User: An aspartate sits just past the end of a largely hydrophobic helix in the B chain of Yersinia heat-labile enterotoxin IIA. How does this minibinder meet that site?

Target: MNYKKLMISIVLGMTIVSGHANAEASKIFKEKCNQTTATLQEGIRISKYYSDTNTGHEGVFFVDSDSKTWTLPSGRDYPDDILTIEQRKIAMAAFLTDMKVNVCAKNKVVWSIELDNE

Starting binder: QYFFEVNDEDRREVKSIFRELMRLAEAGDPENDEKIEELLEQLRKVLDKMGFKDEFDFLIAILEQYQ

The two are predicted to dock like this:
């Protein structure tokens, strides 16, 4: 009841601002990626999302619609880093909903990720 | 070796429900409040069956922030 009214109110407000903020977020995302040695890739669709505990191949990964595999930072390399958890959540959400993502990555290792509503 | 993969049929169902939720939320019509509740319950049930109960809350947060 309160959850429904809160969700509707927040989504309406965010939709109005996010329509332009999504474009602005992509601009900020590009600017920050360009300040690094990583490369920007836009509009990636995620076709598979998996984890592997096989020795020598450990990690969390996604496969894009062009069959390229991307590595999401794992807790082993970033222990207790809430930002790597949020990156994996964004990728999982995009995978589950078939929304596109923009990534800033080096050697297919994701440094930054955002949803792309376009 | 231990793989985690999502069933394609279930993923398509989640996609369909989530896109309808986005459409209804963007329309902002109070007459859709009952339908939105129904879709949210359907989404929760599918995600729970898939083992993604926590992702329900995250998808709601995305609706709140990225629409």
């Amino acid at each position: 009841m309160n959850y429904k009214k809160l969700m509707i109110s927040i989504v309406l407000g965010m939709t109005i601002v996010s329509g332009h903020a999504n474009a602005e977020a992509s601009k900020i995302f590009k600017e920050k990626c360009n300040q690094t040695t990583a490369t920007l890739q836009e509009g990636i669709r995620i076709s598979k999302y998996y984890s592997d505990t096989n020795t020598g191949h450990e990690g969390v990964f996604f496969v894009d619609s062009d069959s390229k595999t991307w590595t999401l930072p794992s807790g082993r390399d970033y222990p207790d880093d809430i930002l790597t958890i949020e990156q994996r959540k964004i990728a999982m959400a995009a995978f589950l909903t078939d929304m596109k993502v923009n990534v800033c990555a080096k050697n297919k290792v994701v440094w930054s990720i955002e949803l792309d509503n376009e | 070796q231990y793989f985690f993969e999502v069933n394609d049929e279930d993923r398509r169902e989640v996609k369909s429900i989530f896109r309808e939720l986005m459409r209804l939320a963007e329309a902002g019509d109070p007459e859709n409040d009952e339908k939105i509740e129904e879709l949210l319950e359907q989404l929760r049930k599918v995600l729970d069956k898939m083992g993604f109960k926590d992702e329900f809350d995250f998808l709601i947060a995305i609706l709140e922030q990225y629409q």

Reply: All structures and binding effects here are computational predictions, with no measurements behind them. The aspartate is the target's D98, which forms salt bridges with R11 and K15 on the binder's first helix. The binder's V14, F18, F52, F58 and L59 cover the target helix from K89 to T97. Each variant is compared with the template, the best design so far.

User: What does Q1A/Y66F do?

Reply: Q1A/Y66F is predicted to be neutral. A1 rests against the target's N54, which glutamine only grazed. At the end of the third helix, F66 trades a faint touch on the target's L115 for packing against M99, with no net benefit.

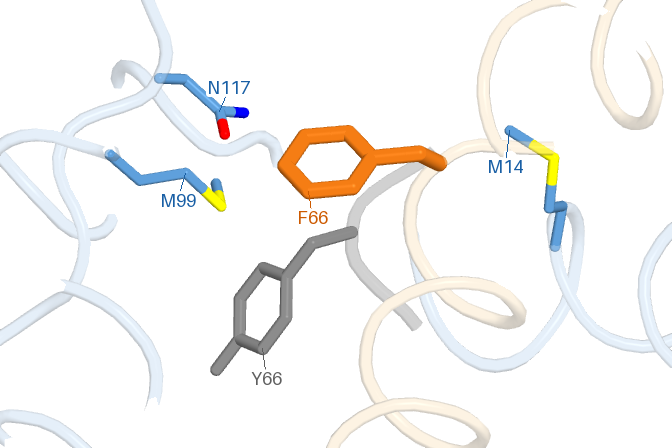
Y66F near target M14, M99 and N117, with the old binder overlaid on the new pose, the old side chain gray, the new orange and the target blue. These views use one predicted model apiece and draw its polar contacts as dashes; the text counts only contacts that most of the models share.

User: And F18N/F52Y?

Reply: F18N/F52Y is predicted to diminish binding sharply, leaving no reliable pose. F18 covered the target's T97, and F52 lay against M92 and L96. Both mutations add polarity where burial probably matters, but their effects cannot be separated.

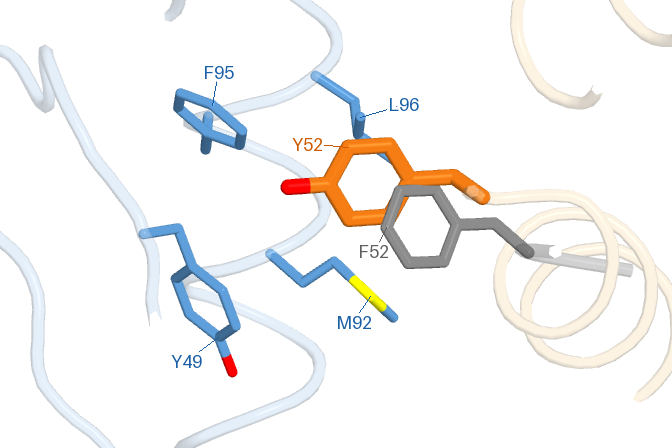
F52Y with target Y49, M92, F95 and L96.

User: What about F58N/E64Y in the third helix?

Reply: With F58N/E64Y, predicted affinity holds steady. N58 keeps the contact with the target's K89 and adds a hydrogen bond to its backbone, while position 64 moves from the target's M14 to L6 and I10. These new contacts may offset losing the ring at 58.

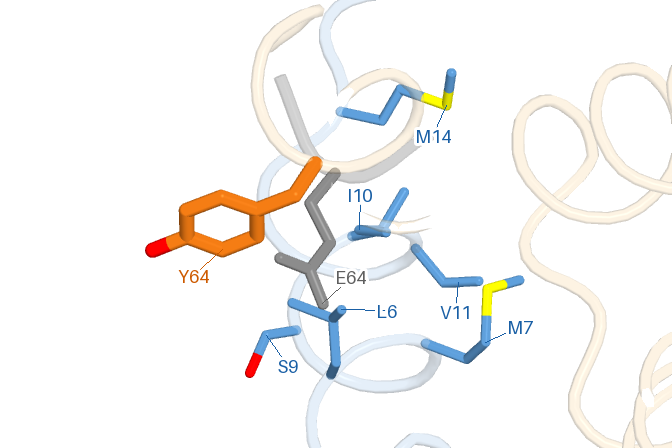
E64Y with target L6, M7, I10 and M14.

User: How does E5I/D33P/F52Y fare?

Reply: E5I/D33P/F52Y is predicted to be deleterious, and its placement is uncertain. E5 only brushed the target's K48 and Y49, while D33 met K4. F52Y recurs, suggesting that its hydroxyl sits poorly by the target's M92 and L96, though proline could also disturb the second helix.

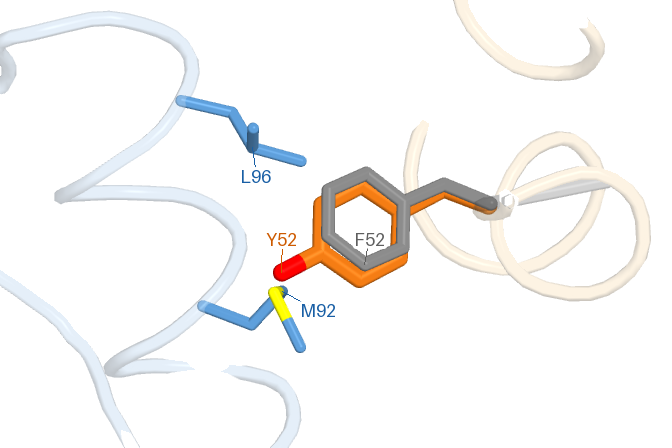
F52Y beside target M92 and L96.

User: What happens with F58Q alone?

Reply: F58Q decreases predicted affinity. The ring that lay against the target's K89 is gone, and no dependable pose emerges. Asparagine was tolerated here alongside E64Y, so either the shorter amide fits better or its partner compensated.

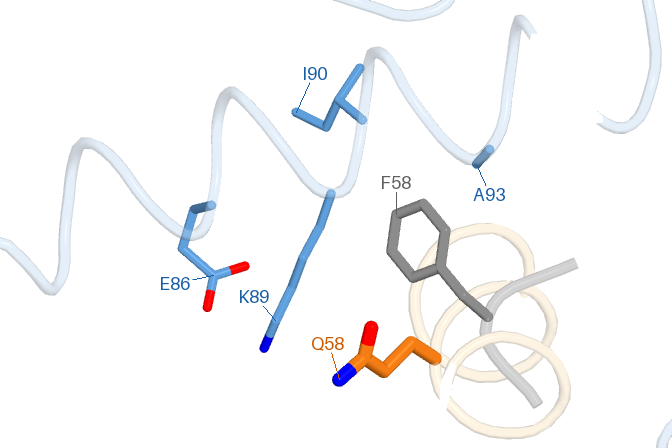
F58Q with target E86, K89, I90 and A93.

User: What about K15R?

Reply: K15R is predicted to be neutral. The pose shifts, but arginine retains lysine's contact with the target's T97 and salt bridge to D98. It also leans on D98 and approaches the target's R45, whose like charge may cancel any gain.

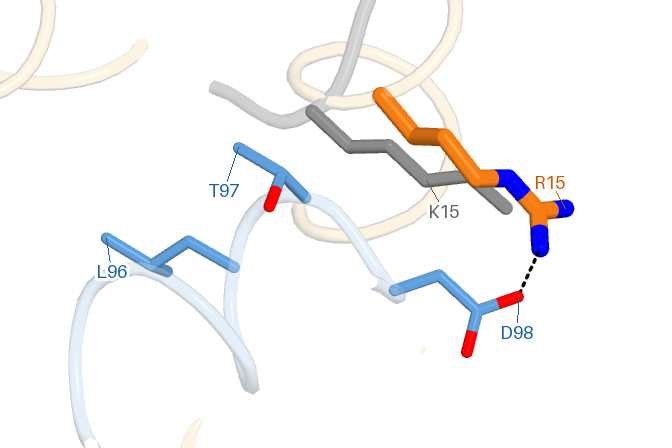
K15R with target L96, T97 and D98.

User: And K15I?

Reply: K15I is predicted to boost binding greatly, and this variant becomes the template. Isoleucine nestles against the target's T97 and D98. The pose shifts: the binder's R19 takes over the D98 salt bridge from K15 and R11, and its F4 reaches the target's Y50. A compact hydrophobic group probably suits this spot better than a long charged one, with the neighboring turn supplying the charge.

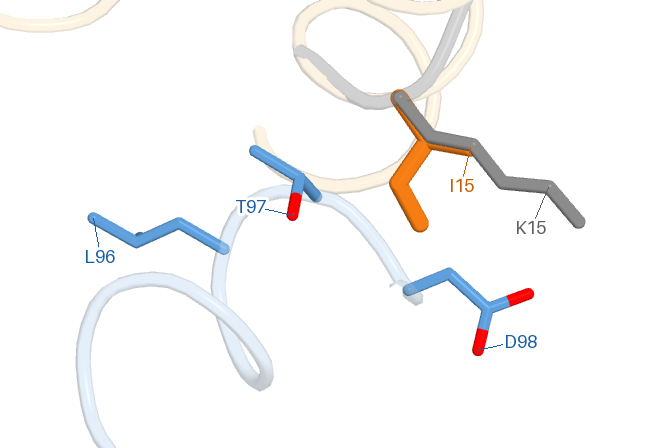
K15I with target L96, T97 and D98.

User: What does L47V/L59M do?

Reply: Under L47V/L59M, the modelled interface deteriorates badly. V47 loses a light touch on the target's L96, and position 59 slides from A93 and T97 to L96 and T97. In the shifted pose, the binder's Y2 hydrogen-bonds to the target's T53, but its F4 leaves Y49 and Y50. Leucine's branched shape may fit better over the small A93, though L47V could contribute.

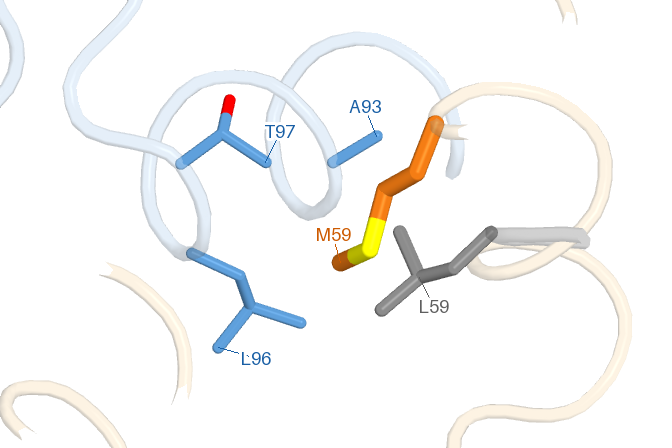
L59M with target A93, L96 and T97.

User: How about D57P?

Reply: D57P leaves predicted affinity essentially unchanged. Neither residue makes lasting contact with the target, and the third helix apparently accommodates proline here.

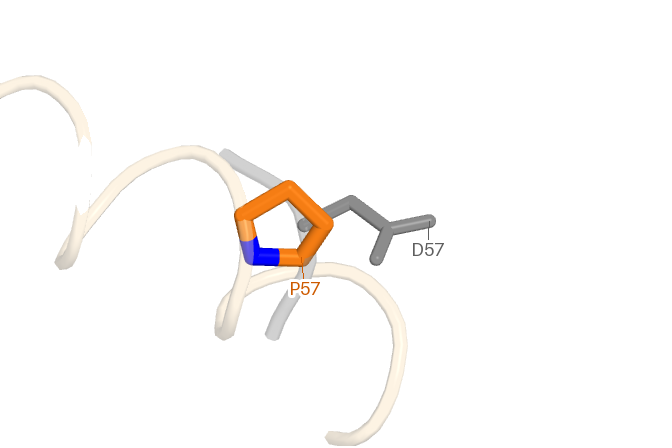
D57P, with no target residue close enough to draw.

User: And R19N/E34A/E37Y?

Reply: R19N/E34A/E37Y is predicted to diminish binding. N19 gives up the salt bridge to the target's D98 and merely skims T97. In the second helix, position 34 stays clear of the target, while Y37 gains contact with its M7. The binder's F4 also leaves the target's Y49 and Y50, so the lost bridge is only one possible cause.

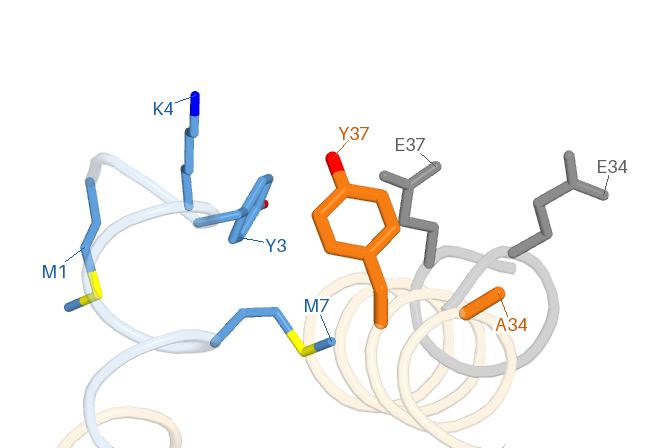
E37Y and E34A with target M1, Y3, K4 and M7.

User: What about E26S?

Reply: Predicted affinity decreases with E26S. Glutamate only grazed the target's I16, and serine makes no lasting contact. The pose shifts and the binder's F4 loses the target's Y50, but the local contacts do not explain why.

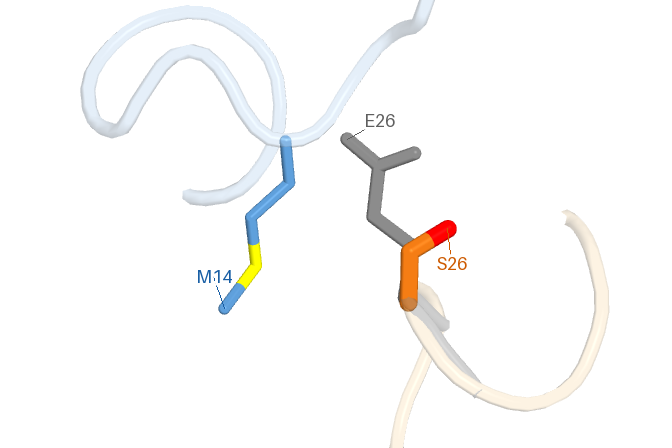
E26S near target M14, with the old binder overlaid on the new pose.

User: How does E37K/L59A/E64Q turn out?

Reply: E37K/L59A/E64Q is predicted to be strongly deleterious. A59 no longer reaches the target's A93 and T97, K37 loses a faint touch on K4, and Q64 loosens from I10. A gap left by removing leucine is a plausible cause, although no variant isolates it.

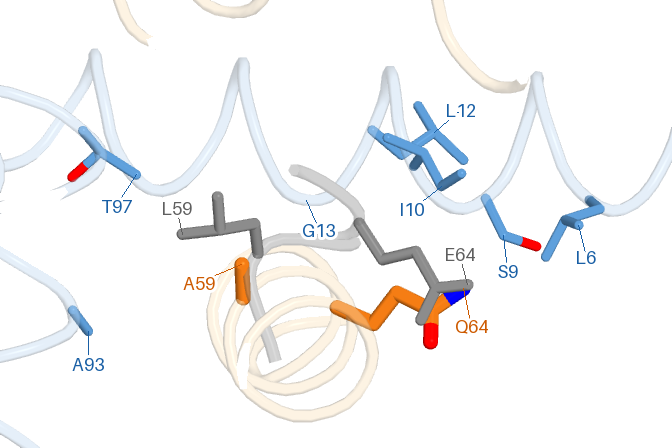
E64Q and L59A with target L6, I10, A93 and T97.

User: What does F3A/E26K/I60V do?

Reply: F3A/E26K/I60V improves the modelled interface and gives a new template. A3 still meets the target's Y50, so that contact needs no ring. K26 brushes the target's E118 instead of I16, perhaps with some electrostatic benefit, and position 60 remains out of contact. These modest changes do not reveal which mutation helps.

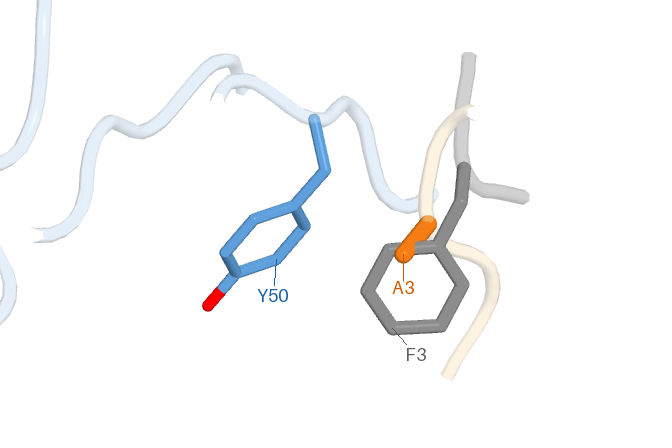
F3A beside target Y50.

User: And V14N/R19Q?

Reply: V14N/R19Q is predicted to be neutral. N14 turns a light touch on the target's L96 into a hydrogen bond with its backbone. Q19 loses the salt bridge to the target's D98 but also escapes the like charge of R45. Gains and losses may balance, so the bridge looks dispensable in this setting.

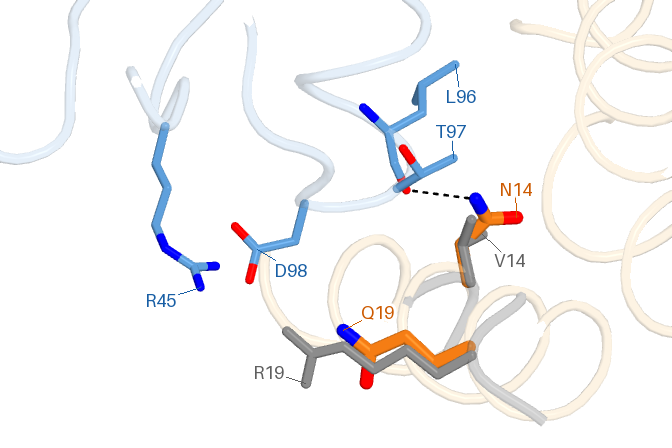
V14N and R19Q with target R45, L96, T97 and D98.

User: What about F4G/F52H?

Reply: Predicted affinity increases with F4G/F52H, and both mutations enter the template. H52 keeps phenylalanine's contacts with the target's M92 and L96. G4 gives up packing against Y49 and M92, the pose shifts, and the binder's Y2 settles on the target's Y50. Glycine may free the loop to rearrange, or the smaller ring may fit better. Since histidine is accepted, any trouble with tyrosine at 52 may owe more to size than polarity.

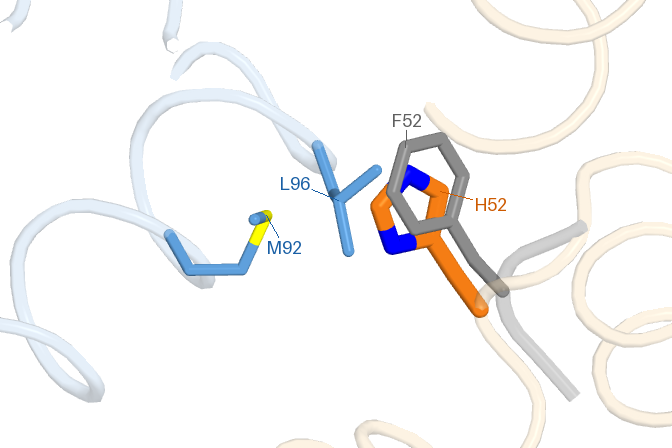
F52H with target M92 and L96.

User: How does F18S/F56V fare?

Reply: F18S/F56V is predicted to diminish binding severely, and the binder's position becomes uncertain. F18 spanned the target's T97 and M99, while F56 lay against Y3. The smaller replacements probably cannot cover those surfaces, and losing the rings might also weaken the binder's fold.

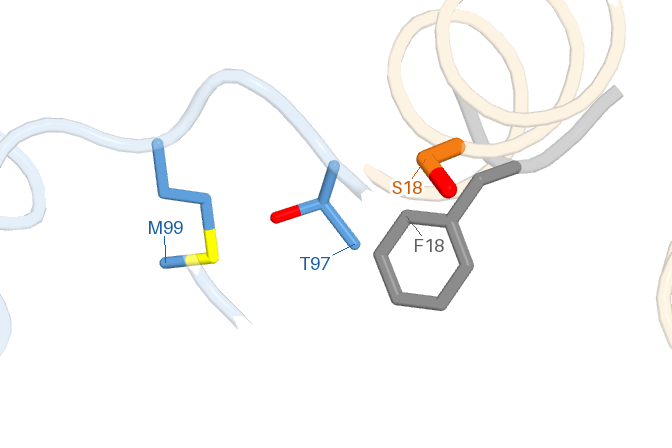
F18S with target T97 and M99.

User: And Y2K/E64K/Q65K?

Reply: The modelled interface is about as good with Y2K/E64K/Q65K. The pose shifts, and none of the lysines holds on to the target. Contacts with its Y50 and L6, and faint ones with L12 and I16, disappear, suggesting that these edges contribute little.

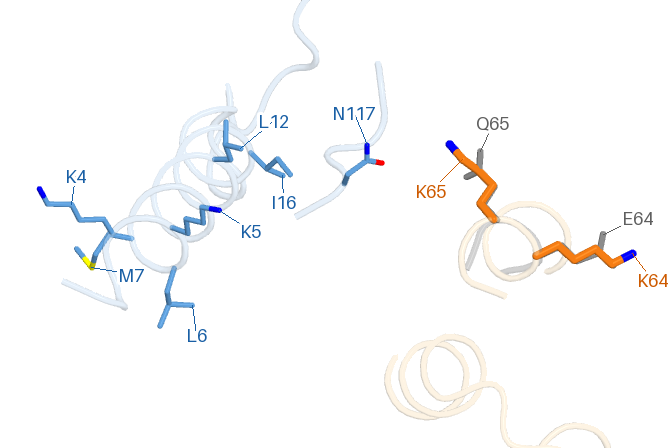
E64K and Q65K with target L6, M7, L12 and I16.

User: What about E64Q by itself?

Reply: E64Q is predicted to be neutral. Its contact simply moves from the target's L6 to M7. That points toward L59A or E37K as the source of the loss in the earlier variant containing E64Q.

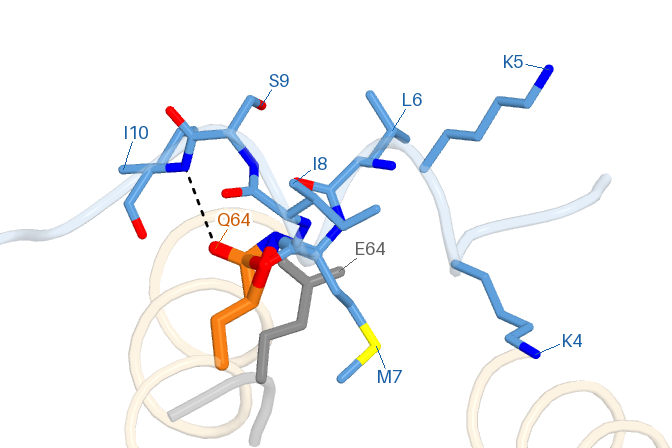
E64Q near target K4 through I10.

User: What does I15L/F18V/A61I do?

Reply: With I15L/F18V/A61I, predicted affinity decreases steeply, and no trustworthy pose remains. I15 and F18 together covered the target's T97, D98 and M99, while A61 made no lasting contact. Every variant replacing F18 fares badly, which implicates that ring, though each carries other mutations.

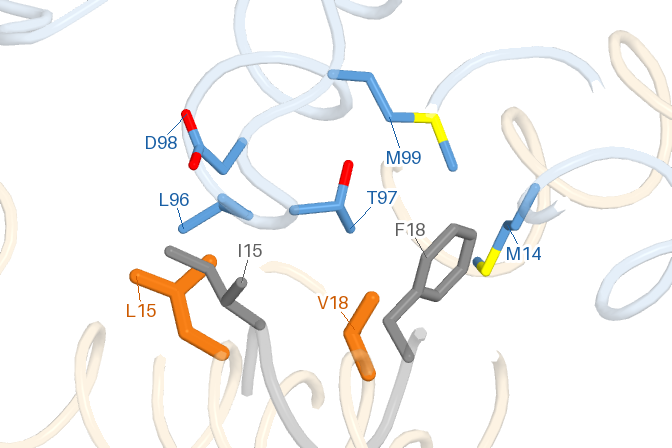
I15L and F18V with target L96, T97, D98 and M99.

User: Which design is best overall, and what does this target want?

Reply: The best carries F3A/F4G/K15I/E26K/F52H/I60V. Its interface is confidently modelled, and it is predicted to bind far better than the starting design.

Final binder: QYAGEVNDEDRREVISIFRELMRLAKAGDPENDEKIEELLEQLRKVLDKMGHKDEFDFLVAILEQYQ

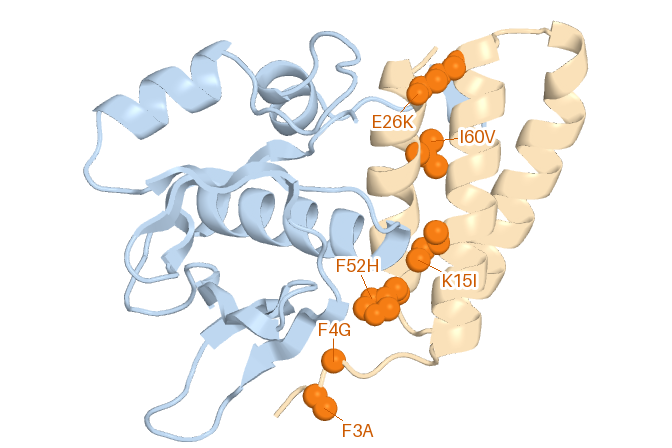
The final complex, with the target pale blue, the binder pale orange and side chains differing from the start shown as orange spheres.

The predictions favor close, mostly hydrophobic coverage of the target from K89 to M99. The clearest preference is isoleucine over lysine or arginine at binder position 15, against the target's T97 and D98. Combined mutations also support keeping F18 over the target's T97 and M99, L59 over A93 and T97, and a ring no larger than phenylalanine at 52, against M92 and L96. The binder's F58 covers the target's K89, I90 and A93, and its R11 hydrogen-bonds to the backbone of I46 and F95.

A salt bridge from position 19 to the target's D98 appears optional, small residues are accepted at binder positions 3 and 4, and position 64 is permissive. The predictions argue against glutamine at 58 and serine at 26 and, less directly, against tyrosine at 52 or replacing F18 or L59.